The target is holo-[acyl-carrier-protein] synthase from Candidatus Omnitrophota.

Target sequence: MNNILGIGIDALSIPRFSAAVEKNSKKFFKKIFTAEEIEHGKTKKIISTHMAGKFAGKEAVKKALPEGALIGLKWRDIEILNNKDGKPYVILHGRARKLKEKYKVSEIFISISHTDDTAIANAVVIGG

Starting minibinder: SIRRYIFRANRLINLLMDDEEFEEELNILKKFFELLARIRKNGGKMSEEEEKLFEKLKKEFEEIVKKLKKSGQLDFFLDR

A model of the two together, with the target as the first chain:
């Protein structure tokens, strides 16, 4: 029987996120995003909106996970990609993958949306 | 709130990890995170000693935030 283990939501300013990314080095951007996420973002008409949505998604997933396991948990450990229909899905790596095994996480559902200036994401973690 | 500090501490650890310049700050952040997690697990209750340690580490945490804000590059991540 699967239960909701946690729910998370995050909202952020796309212009502020974009400015922060521009002010920081490529090394810093790679702390947040995987190579695959960066390559997929390059295919998008508005890269900043797409990447802001994924950052909000990573934050939402962190909020849905158990808090005691967040130390050492990296943004890159929570990879968000899109299927051919454009629907986002989550792949867990490193410490996040160990959390999935420890808490018997069966699924992570994520939804990402935006306006002109705000990205919002939610996550539901299922398991038990 | 305790929960908000947990996420803020995780965010700072992510920003500073694997950077030798910030080894001292990382040690403080890890201690603060561990204390926060312990307090949260205990329903938010703190002993007198835990209250003193919380206030000390909270002050040190906010000094780290203040120092990093002077660069002007990380405000987006620090204000959340």
């Amino acid at each position: 029987m699967n239960n909701i283990l946690g729910i998370g939501i995050d909202a952020l300013s796309i212009p502020r996120f974009s400015a922060a990314v521009e002010k920081n080095s490529k090394k810093f951007f790679k702390k947040i995003f995987t190579a695959e996420e960066i390559e997929h973002g390059k295919t998008k008409k508005i890269i900043s909106t797409h990447m802001a949505g994924k950052f909000a998604g990573k934050e939402a997933v962190k909020k849905a996970l158990p808090e005691g396991a967040l130390i050492g948990l990296k943004w890159r450990d929570i990879e968000i990609l899109n299927n051919k229909d454009g629907k986002p899905y989550v792949i867990l790596h490193g410490r996040a993958r160990k959390l999935k095994e420890k808490y018997k996480v069966s699924e992570i559902f994520i939804s990402i949306s935006h306006t002109d200036d705000t990205a919002i994401a939610n996550a539901v973690v299922i398991g038990g | 709130s305790i929960r908000r500090y947990i996420f803020r501490a995780n965010r700072l650890i992510n920003l500073l990890m694997d950077d030798e310049e910030f080894e001292e700050e990382l040690n403080i952040l890890k201690k603060f995170f561990e204390l926060l997690a312990r307090i949260r697990k205990n329903g938010g209750k703190m002993s007198e000693e835990e209250e003193k340690l919380f206030e000390k580490l909270k002050k040190e945490f906010e000094e780290i935030v203040k120092k990093l804000k002077k660069s002007g590059q990380l405000d987006f991540f620090l204000d959340r």

Every structure and binding effect described here is computed, and none has been measured.

What happens when the binder takes N10→D in helix 1 and Q73→E in a loop?

Result: The variant outperforms the start in silico and becomes the working design. Binder D10 trades hydrogen bonds to target K62 and the L70 and L73 backbone for a salt bridge with K62, despite the like-charged E59 nearby. Binder E73 loses a backbone hydrogen bond to target N24. Neither mutation can be credited separately.

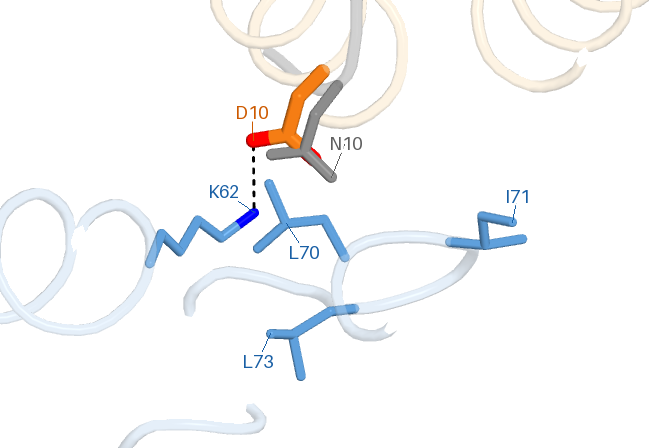
N10→D near target K62, L70 and L73, with the old side chain gray, the new one orange and target residues blue. The close-ups each come from a single predicted structure, whose polar contacts are dashed; the text counts only contacts that most of the models share.

How does F33→M in the binder's helix 2 fare?

Result: It is predicted to diminish binding greatly. The ring rests against target L70 and I71, whereas flexible methionine finds no lasting partner. Binder R3 and I6 also lose target E67, suggesting that position 33 steadies its surroundings.

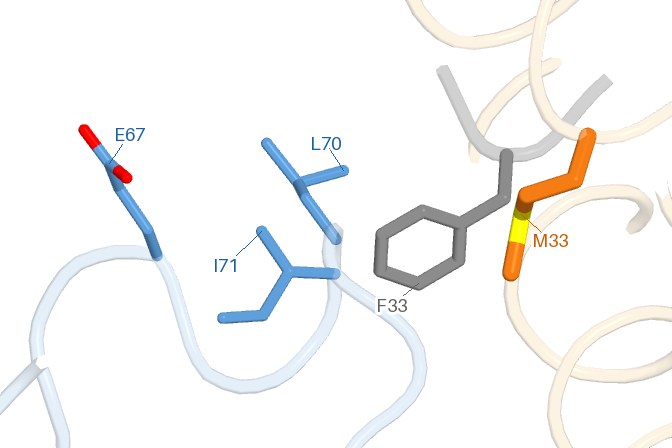
F33→M beside target E67, L70 and I71.

What about N14→K in helix 1 with F76→Y in helix 4?

Result: This pair underperforms badly in silico. Binder N14 normally hydrogen-bonds to the backbone of target L73 and W75, while F76 nestles among target L12, R16, F17, A20 and F55. The variant cannot be placed reliably, so either mutation could be responsible.

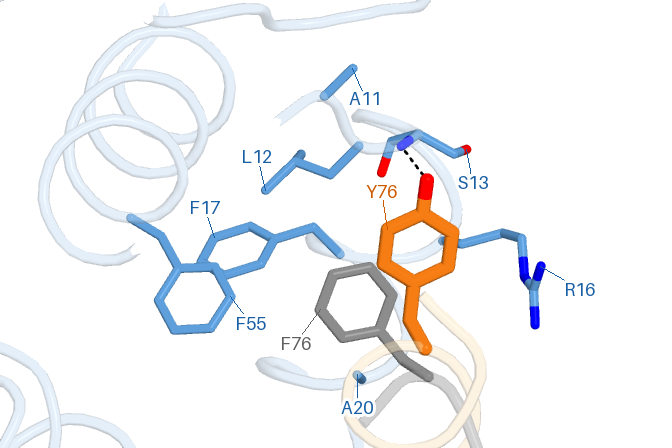
F76→Y among target L12, R16, F17, A20 and F55.

What does R80→Q do at the binder's C-terminus?

Result: Predicted binding diminishes. Neutral glutamine gives up the salt bridges to target D10 and E59 and a hydrogen bond to the A11 backbone. Binder R3 and I6 lose their contacts too, so the cost may not be purely local.

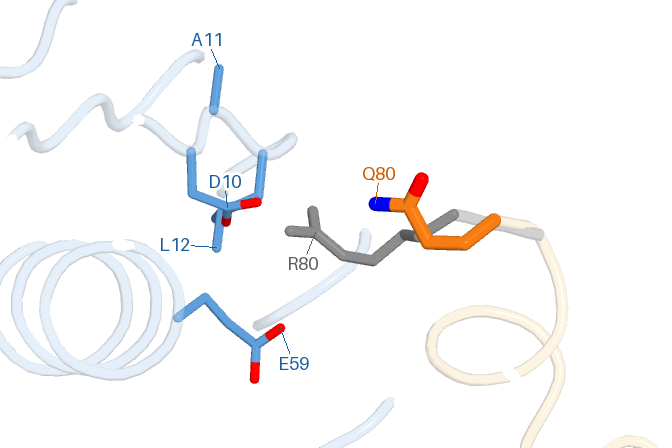
R80→Q near target D10, A11 and E59.

How does the binder respond to M17→D, in the loop after helix 1?

Result: Predicted binding is essentially unchanged, and the working design stays. Aspartate keeps the backbone hydrogen bond to target K31 and turns a nonpolar contact with K74 into a salt bridge, apparently an even trade.

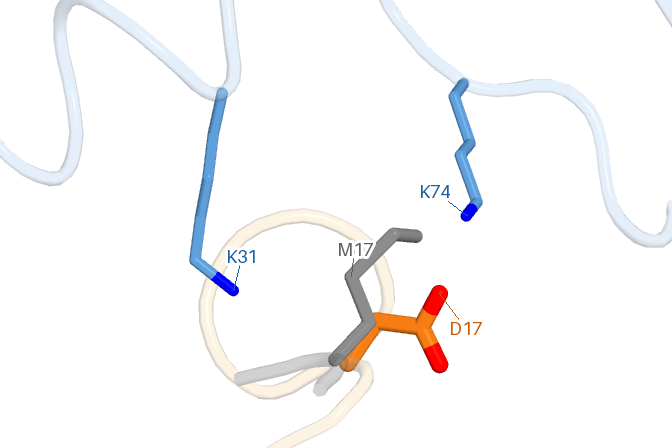
M17→D with target K31 and K74.

And M17→E together with R80→L?

Result: The variant draws level in silico and is not kept. Binder E17 retains the backbone bond to target K31, and its neighbor D18 pairs with target K74. Leucine loses all of R80's contacts, so either those are dispensable here or the new salt bridge compensates.

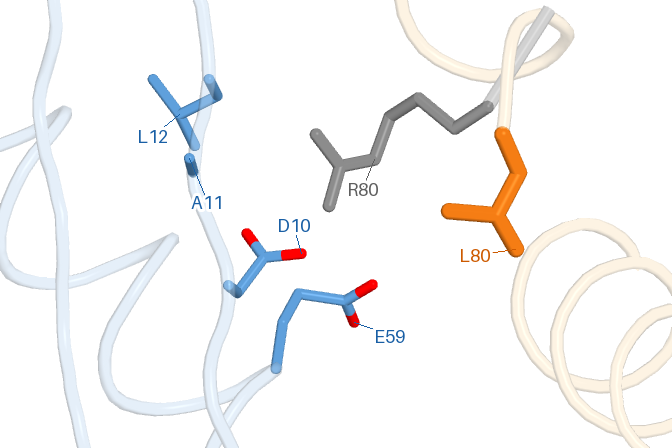
R80→L near target D10, A11 and E59.

What follows from R3→F in helix 1 with F33→V?

Result: A large drop in binding is predicted. Phenylalanine cannot reproduce R3's salt bridge to target E67 or its hydrogen bond to the K63 backbone. The short valine touches target L70 but no longer I71. Both losses may contribute.

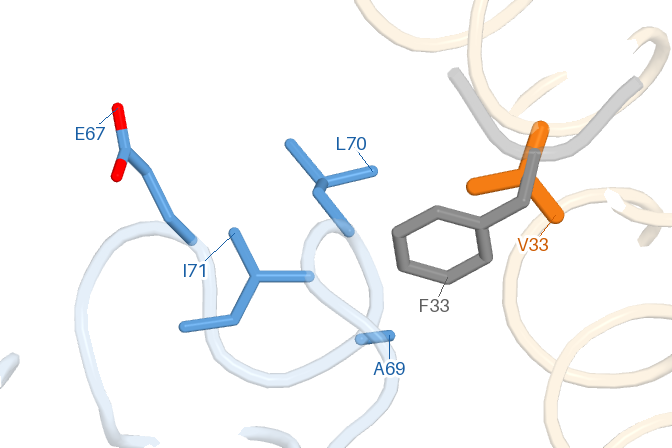
F33→V beside target L70 and I71.

Suppose the binder carries F7→A in helix 1 and F77→Y in helix 4?

Result: It underperforms the working design in silico. Alanine is too small to cover target K63 and L70 as F7 does. Tyrosine keeps target I32 and F55 but exchanges W75 for A20. Poorer nonpolar packing at either site could explain the decline.

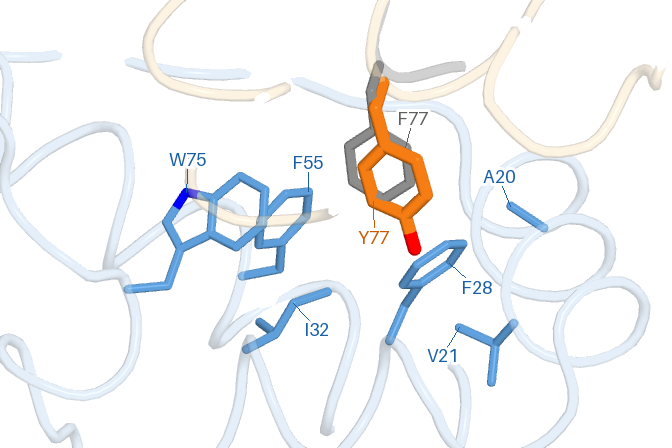
F77→Y among target A20, I32, F55 and W75.

How do R3→K and the loop mutation L74→I compare?

Result: The prediction hardly moves, and neither is adopted. Binder K3 holds neither target K63 nor E67, and I74 leaves target F28. The contacts do not explain this tolerance.

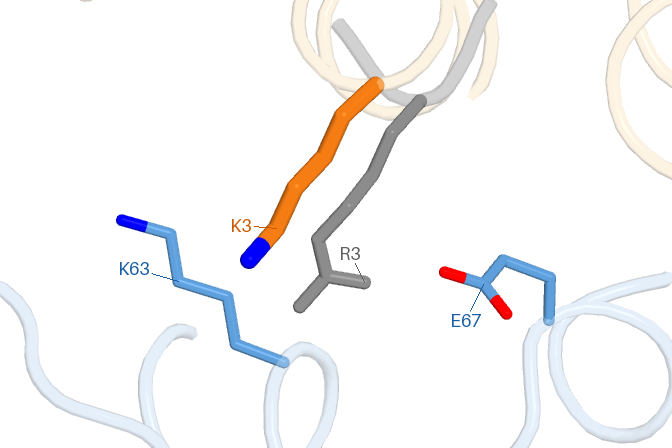
R3→K near target K63 and E67.

What comes of N14→Q with R80→P?

Result: Together they are predicted to diminish binding. The longer glutamine still touches target W75 but misses the backbone hydrogen bonds that asparagine makes. Proline merely grazes target R16, abandoning the salt bridges to target D10 and E59. Their shares of the loss are unknown.

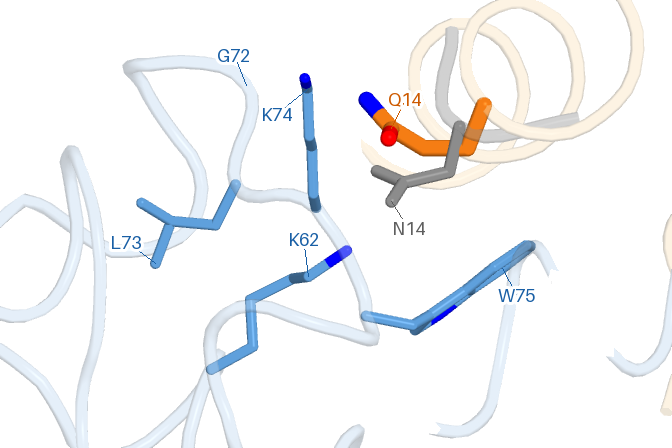
N14→Q beside target L73, K74 and W75.

What if F7→Y is paired with R40→H in helix 2?

Result: In silico, the pair underperforms. Binder Y7 keeps target K63 but shifts from L70 to A69, and H40 settles against target L70 instead of pairing with E67. With binder R3 and I6 also detached from E67, that acidic side chain seems poorly served.

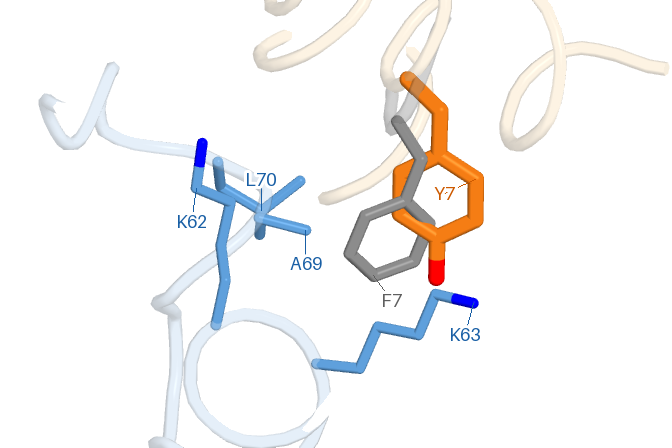
F7→Y near target K63, A69 and L70.

How about I6→F in helix 1 with R40→N?

Result: Predicted binding diminishes sharply. Binder F6 meets target L70 rather than E67, while binder F7 loses L70, perhaps crowded out by the new ring. Short, neutral N40 cannot sustain the salt bridge to target E67.

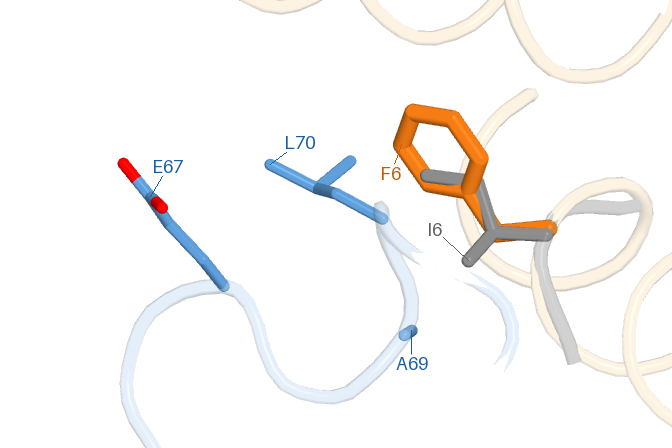
I6→F near target E67, A69 and L70.

What does R3→Y do on its own?

Result: This mutation underperforms in silico. Tyrosine only brushes target A69, forfeiting K63 and E67, and binder F7 slips off target L70. Since lysine was tolerated without R3's bonds, the aromatic bulk or the lost charge may matter more than those bonds.

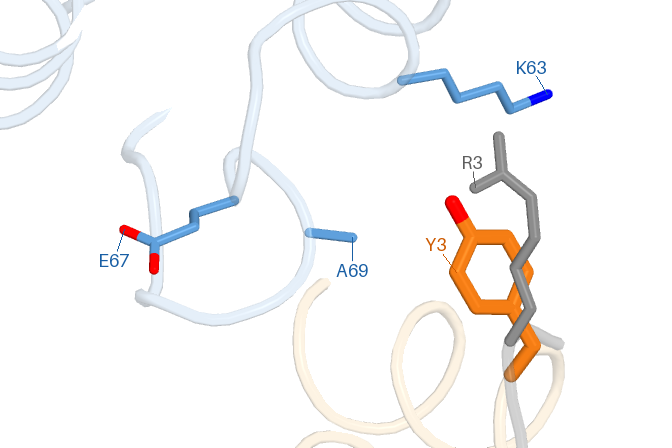
R3→Y near target K63, E67 and A69.

What happens when R8→Q in helix 1 accompanies M17→D?

Result: The combination is predicted to boost binding and becomes the working design. Binder D17 again pairs with target K74, and binder E73 gains target K27 and F28, although binder D19 loses K27. M17→D alone was neutral, which points to R8→Q or the pairing. Neither residue at position 8 steadily touches the target, so any effect is probably indirect.

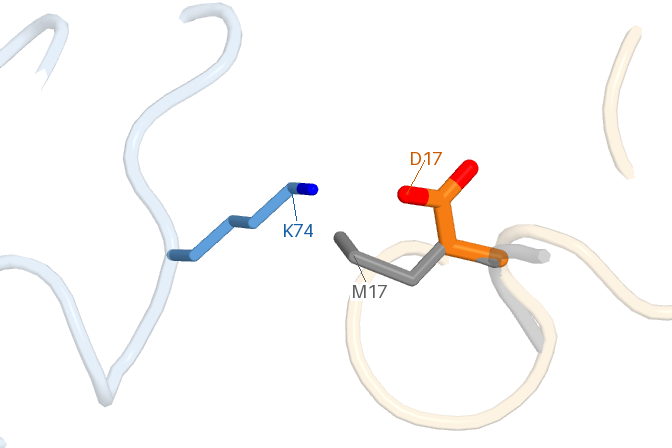
M17→D beside target K74.

Where do R11→E in helix 1 and R80→P lead?

Result: The variant underperforms by a wide margin in silico. Both binder arginines form salt bridges with target E59. Proline removes one, and glutamate replaces the other with a like charge, though it still touches target W75. Repulsion plausibly adds to the lost attraction.

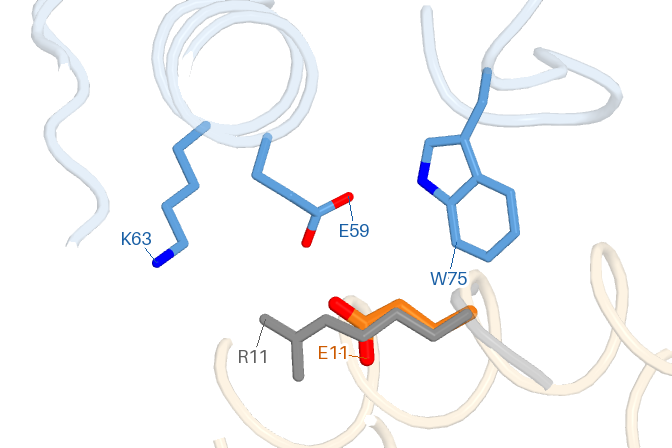
R11→E near target E59, K63 and W75.

How does F33→L fare?

Result: A boost in binding is predicted, and leucine joins the working design. It releases target L70 but keeps I71, while binder E34 gains I71 and R40 lies against target E67. Methionine and valine both lost I71, so leucine's length and branching may be what fit here.

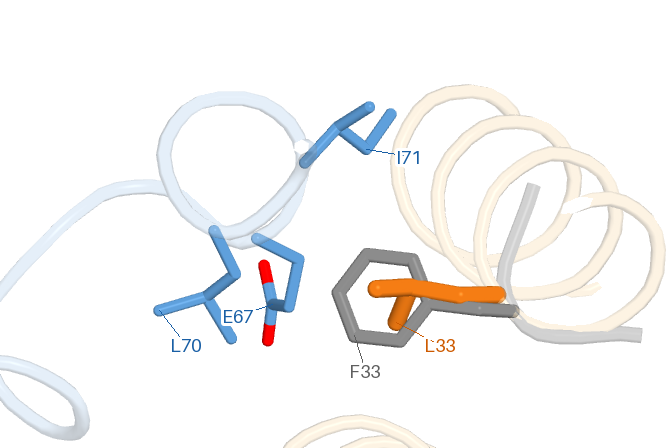
F33→L beside target E67, L70 and I71.

What if the binder reverts with D10→N?

Result: The two perform about equally in silico, so aspartate stays. Asparagine swaps the salt bridge for hydrogen bonds to target K62 and the L70 and L73 backbone. This hints that Q73→E drove the earlier gain, although the background has since changed.

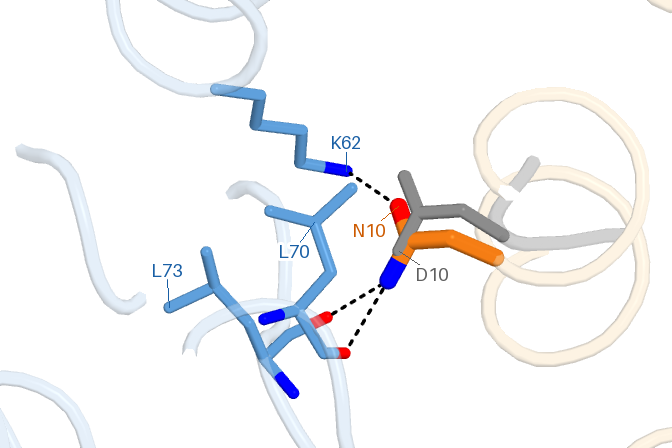
D10→N near target K62, L70 and L73.

The best design carries R8→Q, N10→D, M17→D, F33→L and Q73→E, and it far outperforms the start in silico, with a confidently modelled interface.

Final sequence: SIRRYIFQADRLINLLDDDEEFEEELNILKKFLELLARIRKNGGKMSEEEEKLFEKLKKEFEEIVKKLKKSGELDFFLDR

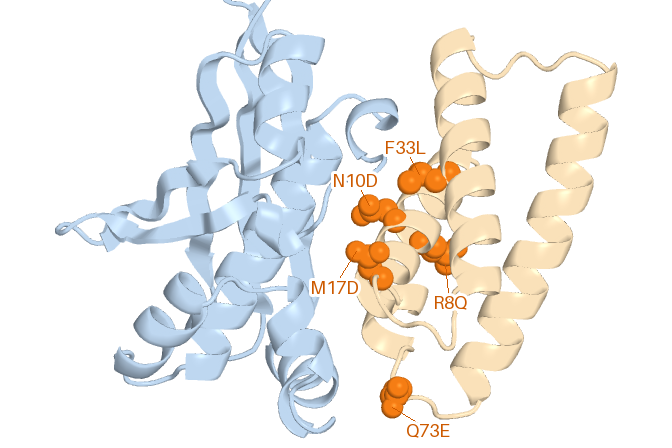
The whole final complex, with the target pale blue, the binder pale orange and side chains that differ from the start as orange spheres.

What does this target want from a binder? The predictions favor nonpolar contacts framed by complementary charges. Binder F76 and F77 cover the patch around target F17, F28, I32 and F55, F7 covers target L70, and N14 reaches the W75 backbone. These were changed only in pairs, so their individual importance is uncertain. The clearest preference is at binder position 33, where leucine against target I71 beats phenylalanine, and methionine does far worse.

The favored designs put arginines at binder positions 3 and 40 toward target E67, and at 11 and 80 toward the acidic area around target E59, although K3 and L80 were each tolerated in a pair. Binder E73 suits target K27, position 17 accepts an acid near target K74, and position 10 takes aspartate or asparagine beside target K62. The predictions argue against aromatics at binder position 3 and glutamine at 80. Less certainly, they disfavor an acid at 11, proline at 80, longer side chains at 14, and tyrosine in place of the interface phenylalanines.